The target is the DUF4286 domain-containing protein of Porphyromonas macacae.

Target sequence: MILYNTSFFIEKSLEQEFIDFYEKHLLSLIQAESLFEKFAMFRITTQHDPEMAGYALHLYVRNREILGEYIERIQPEFAEVLSKRFGERVLSFSTEMEQI

Starting nanobody, numbered sequentially along the chain: QVQLQESGGGLVQPGGSLRLSCAASGSTFSDNQFGWYRQPPGKQREWVATISDRGSTKYADSVKGRFAISRDNAKNTVYLQMNDLKPEDTAVYYCNAIDPYQASWGQGTQVTVSS

Backbone model:
């Protein structure tokens, strides 16, 4: 089992807009694919900068072949949709982790 | 968490060059993505450049070919080489760092391009 995390950092003034956008548009991109064993969006509660909010999207995939398909086909579409709405005001960072 | 301090700003003539430095402390420098942003007078902060933890770079169209972001993991420092500076490059320049759980900003350094 592989966990692919993408963290999003946004100004607090845009936090609700980001949540609404995720639920309305990005969630459907994730749900349209049968790649994930499970997924969830988490609010990062330990973010120290008081002007920033952090969110972590956890995507669970069976193996690296499935992760490769996500990274090459789906993640660019996800990034494009975010960029059109928020531009450079949403920062993202992705991390791959393997279950032990 | 990483702490960031920018330096190297100043007054420069149009066509001149500056190199900004962003000193990072607080460990795990190599695990962070870094970026440069700028805030022109009376405007919102805008993105300039990003360098990933693996060294991949991206640039705003307004600075492509003129600016270069780099990192020196041995010195825990990120750089922004700014060439062919124009009056519209006048701004406070901020570096930032992100990892899976934290976003951090520096305090900024002033760059003024004026004759």
């Amino acid at each position: 089992m592989i966990l692919y995390n993408t963290s999003f950092f946004i100004e607090k003034s845009l936090e609700q807009e980001f949540i609404d956008f995720y639920e309305k548009h990005l969630l459907s991109l994730i749900q349209a694919e049968s790649l994930f064993e499970k997924f969830a969006m988490f609010r990062i509660t330990t973010q120290h900068d008081p002007e920033m909010a952090g969110y972590a999207l956890h995507l669970y995939v069976r193996n690296r072949e499935i992760l490769g398909e996500y990274i090459e086909r789906i993640q660019p579409e996800f990034a494009e949709v975010l960029s059109k709405r928020f531009g450079e005001r949403v920062l993202s960072f992705s991390t791959e982790m393997e279950q032990i | 968490q990483v702490q960031l301090q920018e330096s190297g700003g100043g007054l420069v003539q149009p066509g001149g060059s500056l190199r900004l430095s962003c000193a990072a402390s607080g460990s795990t420098f190599s695990d962070n993505q870094f970026g440069w942003y700028r805030q022109p007078p009376g405007k919102q902060r805008e993105w300039v450049a990003t360098i990933s933890d693996r060294g991949s770079t991206k640039y705003a169209d307004s600075v492509k070919g003129r600016f270069a972001i780099s990192r020196d993991n041995a010195k825990n420092t990120v750089y922004l080489q700014m060439n062919d500076l124009k009056p519209e490059d006048t701004a406070v320049y901020y570096c930032n760092a992100i990892d899976p759980y934290q976003a951090s900003w520096g305090q900024g350094t002033q760059v003024t391009v004026s004759s």

All structures and outcomes here are computed predictions, not laboratory measurements.

## Trial 1

Problem: Should I expect D to E at position 31 in the binder's CDR1, with D to I at 99, Y to N at 101 and A to T at 103 in CDR3, to boost binding?

Solution: No, expect a steep decline. Originally, binder A103 packs against target F9 and its backbone hydrogen-bonds to Q47, while the other three residues only graze the target. The variant has no reliable modelled placement, so the cause is unclear.

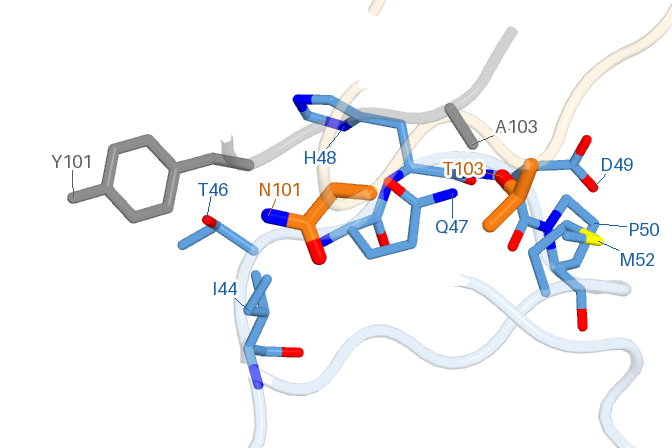
A to T at 103 and Y to N at 101, overlaid on the earlier pose near target Q47 and D49, with old side chains gray, new ones orange and target residues blue. These views use one predicted model apiece and draw its polar contacts as dashes; the discussion ignores those that don't recur across predictions.

## Trial 2

Problem: How do D to S at position 99, Y to R at 101, Q to D at 102 and A to G at 103, all in CDR3, alter recognition of the target?

Solution: Predicted recognition worsens sharply, with no dependable pose. Binder Q102 had hydrogen-bonded to the target backbone at T46 and H48. Shorter aspartate may not reach, and glycine lacks the methyl group that A103 offered target F9.

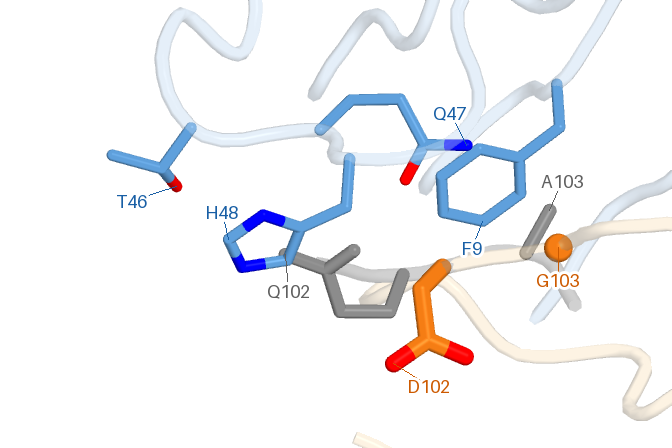
Q to D at 102 and A to G at 103, overlaid on the earlier pose near target F9, T46 and H48.

## Trial 3

Problem: Does the variant with I to A at position 98 and A to P at 103, both in CDR3, hold the target more tightly?

Solution: Seemingly not; its predicted grip loosens and its placement is uncertain. Binder I98 had packed against target F9, L91, S92 and F93, a largely hydrophobic patch probably too broad for alanine. Proline, lacking an amide hydrogen, may also disturb the backbone bond to target Q47.

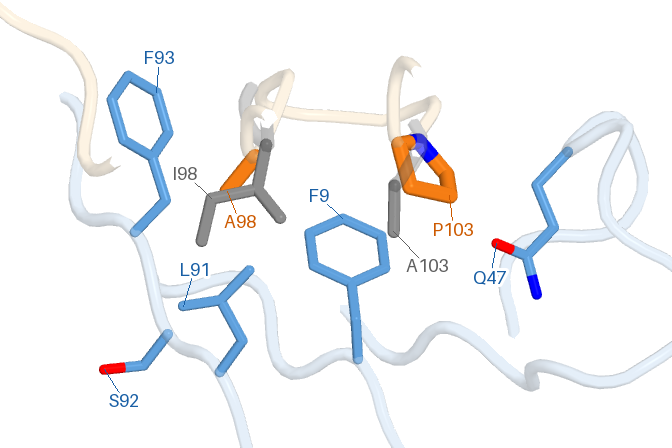
I to A at 98 and A to P at 103, with target F9, Q47, L91 and F93.

## Trial 4

Problem: Is binding lost with D to N at position 31 in CDR1 and D to G at 99 in CDR3?

Solution: No, a large gain is predicted, making this the best design so far. Both positions only brush the target, before and after. However, binder Y101 now packs against target N5 and A56 and hydrogen-bonds to H58. Glycine's flexibility may let the loop seat this tyrosine, though shedding two negative charges could also help.

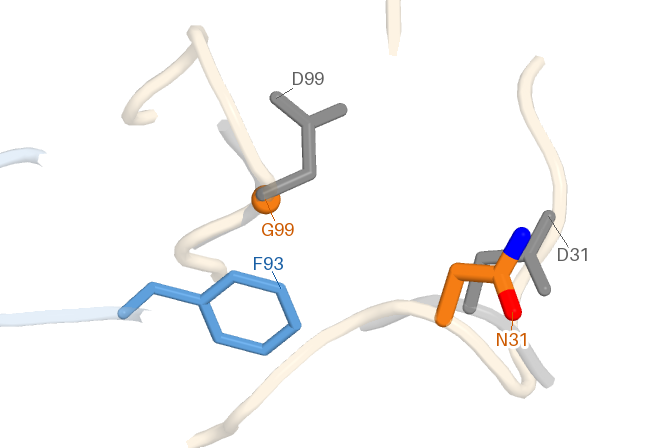
D to G at 99 and D to N at 31, with target F93.

## Trial 5

Problem: Does N to L at position 31 in CDR1, with I to V at 98 and Y to F at 101 in CDR3, weaken binding?

Solution: Yes, the prediction says it does. Binder V98 keeps target F9 and L91 but stops packing on F93. Binder F101 has no hydroxyl for target H58 and loses tyrosine's packing on N5, I44 and A56. New framework contacts apparently cannot compensate.

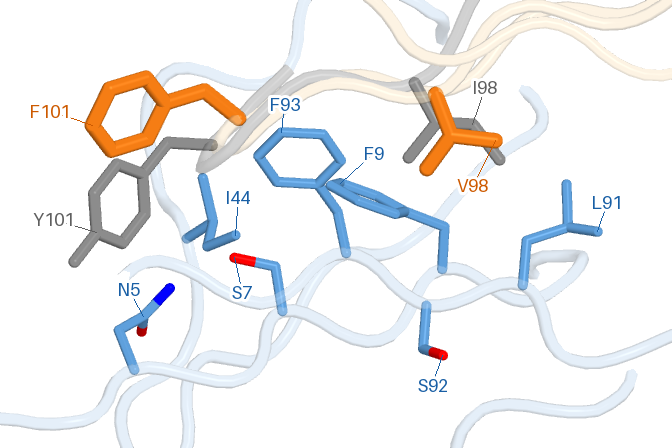
Y to F at 101 and I to V at 98, with target N5, F9, I44 and F93.

## Trial 6

Problem: Explain what N to Y at position 32 in CDR1, with P to T at 100 and A to H at 103 in CDR3, does to binding.

Solution: It enhances predicted binding and becomes the best design so far. Binder T100 keeps its backbone bond to target S7 and trades packing on F93 for packing and a hydrogen bond with T95. Binder H103 retains alanine's contacts, reaches target M52 and hydrogen-bonds to D49. Binder R45, in the framework, gains a salt bridge to target E51. Since Y32 makes no lasting contact, the CDR3 substitutions are the likelier contributors.

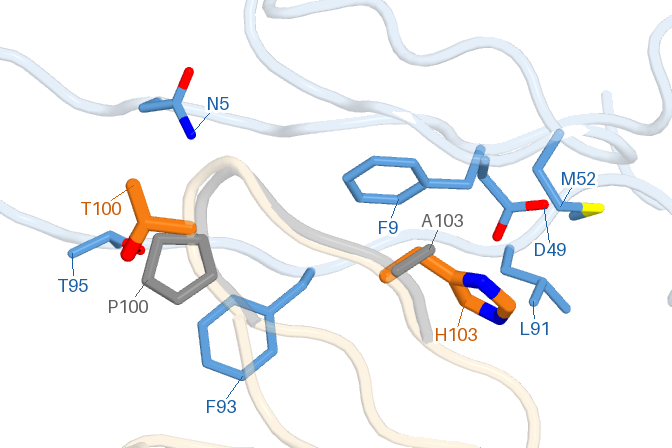
P to T at 100 and A to H at 103, with target D49, M52 and T95.

## Trial 7

Problem: Should I expect I to N at position 98, G to D at 99 and Y to V at 101, all in CDR3, to boost binding?

Solution: No, expect a large decline, with no trustworthy pose. Polar asparagine probably suits the hydrophobic patch poorly, valine cannot hydrogen-bond to target H58, and aspartate undoes part of trial 4.

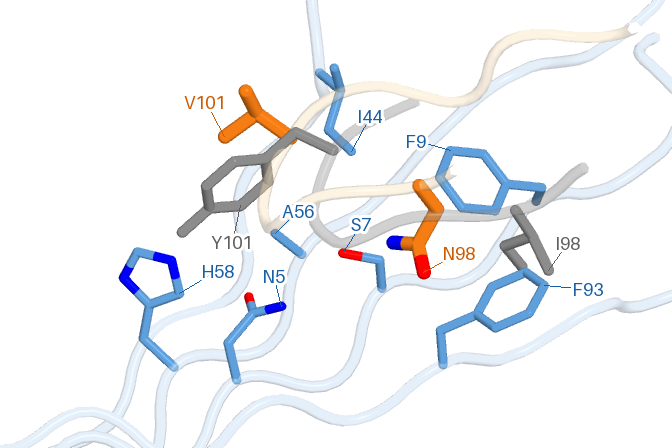
Y to V at 101 and I to N at 98, with target F9, H58 and F93.

## Trial 8

Problem: How do N to G at position 31 in CDR1, R to G at 54 and S to T at 56 in CDR2, and S to R at 104 in CDR3 alter recognition?

Solution: Predicted recognition improves, and all four substitutions carry forward in the best design so far. Binder S104 hardly reached target D49, whereas long, positive arginine forms a salt bridge with it. Binder H103 and W105 also gain packing on target L91. The other substituted positions make little or no contact, so the bridge is a plausible but unisolated cause.

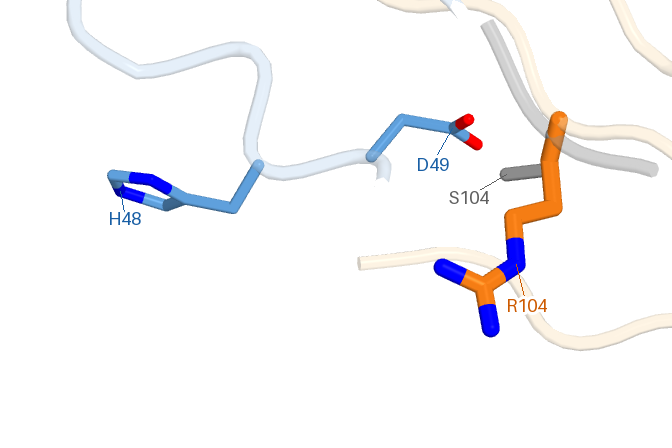
S to R at 104, with target H48 and D49.

## Trial 9

Problem: Does the variant with G to F at position 31 in CDR1, plus T to I at 100, Y to G at 101 and R to Y at 104 in CDR3, hold on more tightly?

Solution: Seemingly not; its predicted grip loosens greatly, and no convincing pose emerges. The substitutions remove the hydroxyl that bonded to target T95, the tyrosine that reached H58 and the charge that paired with D49. Any of these could matter.

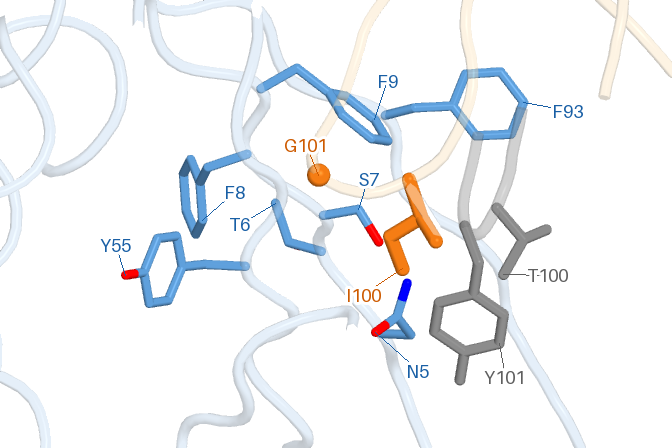
T to I at 100 and Y to G at 101, overlaid on the earlier pose near target N5, S7 and F93.

## Trial 10

Problem: Is binding lost with I to H at position 98, Y to N at 101, H to F at 103 and R to K at 104, all in CDR3?

Solution: Yes, predicted binding declines sharply. Binder H98 hydrogen-bonds to the target's S92 backbone but stops packing on F93. Binder N101 loses tyrosine's packing and bond to target H58, and K104, though positive, forms no bridge to D49. Binder F103 adds packing on target D49 and M52, apparently too little to offset this.

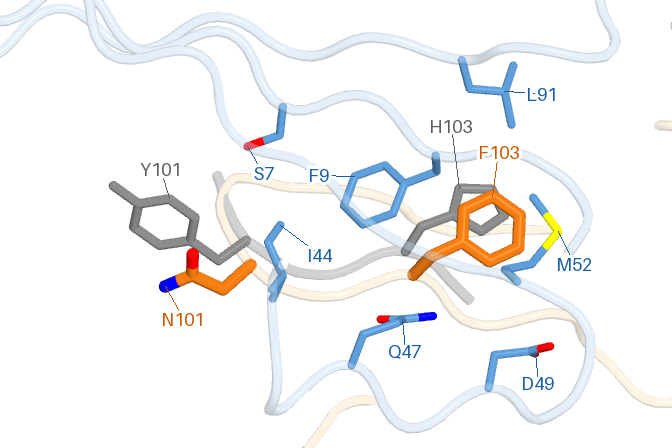
H to F at 103 and Y to N at 101, with target F9, I44, D49 and M52.

## Trial 11

Problem: Do I to G at position 98 and H to L at 103, both in CDR3, weaken binding?

Solution: Yes, severely in the prediction, and the binder shifts position. Binder G98 has no side chain to cover the hydrophobic patch. Binder L103 packs on target F9 and F93, perhaps partly filling the gap, but loses L91 and the backbone bond to Q47.

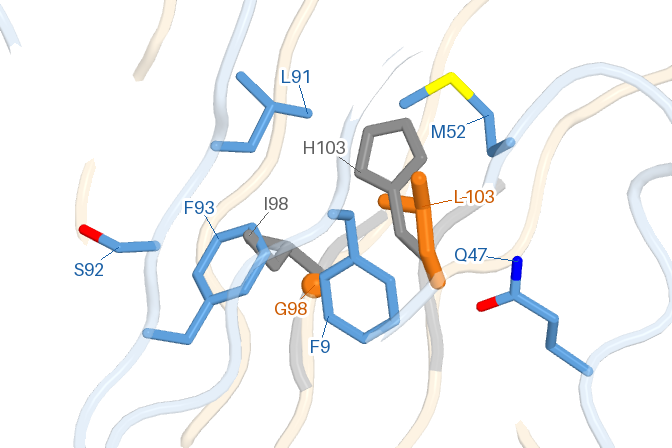
H to L at 103 and I to G at 98, with target F9, Q47, L91 and F93.

## Trial 12

Problem: Explain what Q to M at position 33 in CDR1, with G to V at 99 and T to S at 100 in CDR3, does to binding.

Solution: It greatly impairs predicted binding. Binder M33 still packs on target F93. Binder S100 keeps both hydrogen bonds but, lacking threonine's methyl, stops packing on target T95. These modest changes hardly explain the drop; branched valine may strain a loop that favors glycine.

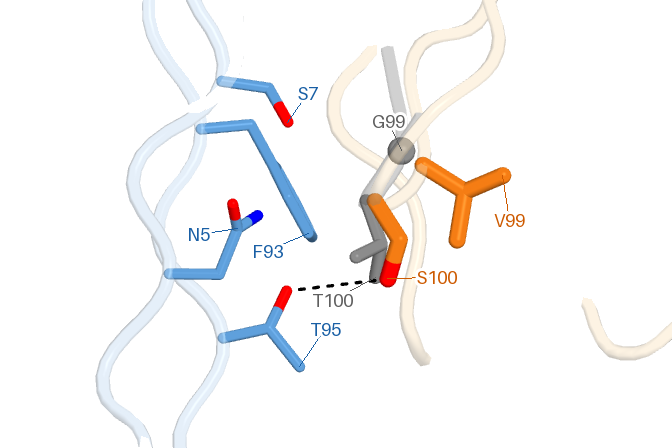
T to S at 100 and G to V at 99, with target S7, F93 and T95.

## Trial 13

Problem: Should I expect G to V at position 31 in CDR1, with I to L at 98, T to S at 100 and Y to F at 101 in CDR3, to boost binding?

Solution: No, expect a steep decline, without a credible pose. The CDR3 substitutions look conservative, yet they reshape the side chain on target F9 and F93, remove a methyl beside T95 and delete the hydroxyl for H58. Small mismatches may add up.

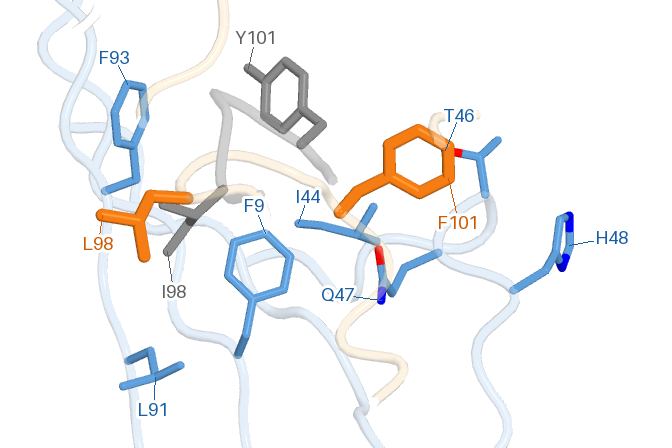
Y to F at 101 and I to L at 98, overlaid on the earlier pose near target F9, I44 and F93.

## Trial 14

Problem: How do T to S at position 100, Y to E at 101 and H to R at 103, all in CDR3, alter recognition?

Solution: Predicted recognition worsens greatly, and placement is unresolved. Charged side chains replace rings that packed against target I44 and A56 (binder Y101) and target F9 and L91 (binder H103). Burying charge on these nonpolar surfaces is probably costly.

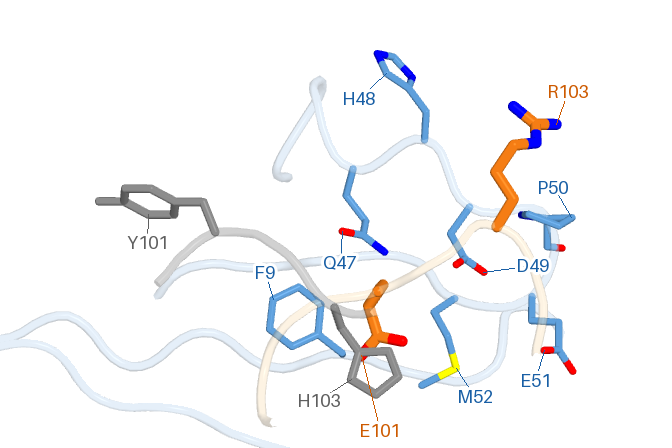
Y to E at 101 and H to R at 103, overlaid on the earlier pose near target F9, D49 and M52.

## Trial 15

Problem: Does the variant with N to R at position 96 and R to L at 104, both in CDR3, hold on more tightly?

Solution: Seemingly not; its predicted grip is far looser. Uncharged leucine loses the salt bridge to target D49. Binder R96 packs on target L91, which asparagine only skimmed, but may crowd the framework: binder Y37 loses its packing on target L91, and binder W47 its backbone bond to target E88.

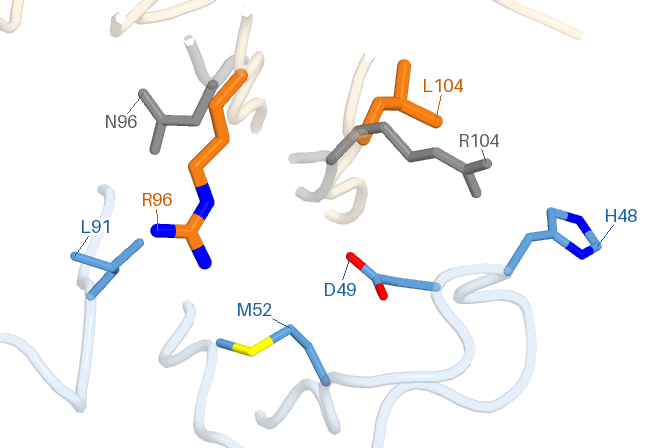
R to L at 104 and N to R at 96, with target D49 and L91.

## Trial 16

Problem: Is binding lost with T to V at position 100, Y to F at 101, Q to E at 102 and R to K at 104, all in CDR3?

Solution: Yes, predicted binding falls steeply. Binder V100 packs on target F93 and T95 but cannot hydrogen-bond through its side chain. Binder F101 retains only target I44, while position 102 stays marginal. The salt bridges to target D49 and E51 both disappear, suggesting that similar shape or charge is not enough.

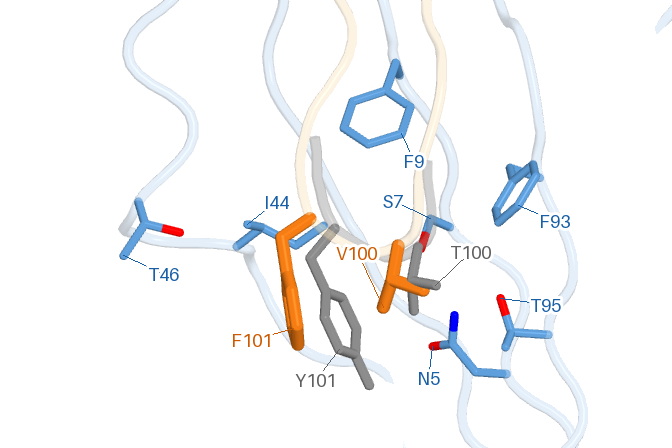
T to V at 100 and Y to F at 101, with target I44, F93 and T95.

## What the target wants

The best design overall comes from trial 8 and combines the substitutions of trials 4, 6 and 8. It is predicted to bind far better than the start, with a confidently modelled interface.

Final sequence: QVQLQESGGGLVQPGGSLRLSCAASGSTFSGYQFGWYRQPPGKQREWVATISDGGTTKYADSVKGRFAISRDNAKNTVYLQMNDLKPEDTAVYYCNAIGTYQHRWGQGTQVTVSS

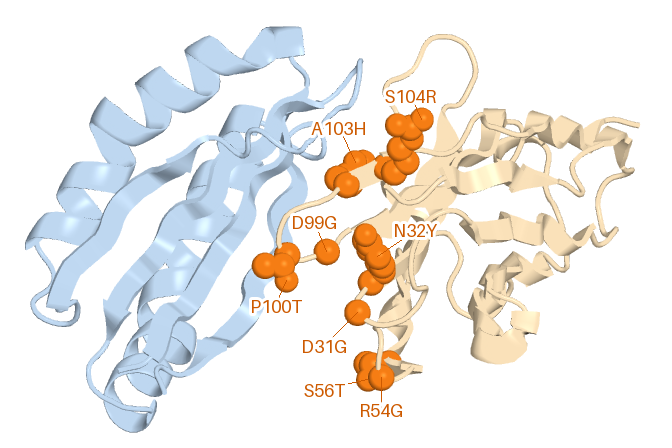
The final complex, with the target pale blue, the binder pale orange and side chains that differ from the start as orange spheres.

The predictions favor an interface carried by the binder's CDR3, although no substitution was tested alone. Position 98 suits isoleucine, covering target F9, L91, S92 and F93, with flexible glycine beside it at 99. Position 100 suits threonine, which both packs and hydrogen-bonds at target T95. Position 101 suits tyrosine, with its ring against target N5, I44 and A56 and its hydroxyl available to H58. Histidine at 103 packs on target F9 and L91, and arginine at 104 pairs with target D49.

Around this loop, binder Q33 rests on target F93, binder Y37 and W105 pack on target L91, and binder R45 and W47 bond to target E51 and E88, respectively.

The predictions argue against smaller or polar residues at 98, larger ones at 99, and losing the hydroxyl at 100 or 101. Even close substitutes, such as serine at 100, phenylalanine at 101 and lysine at 104, appear only in variants predicted to bind less well.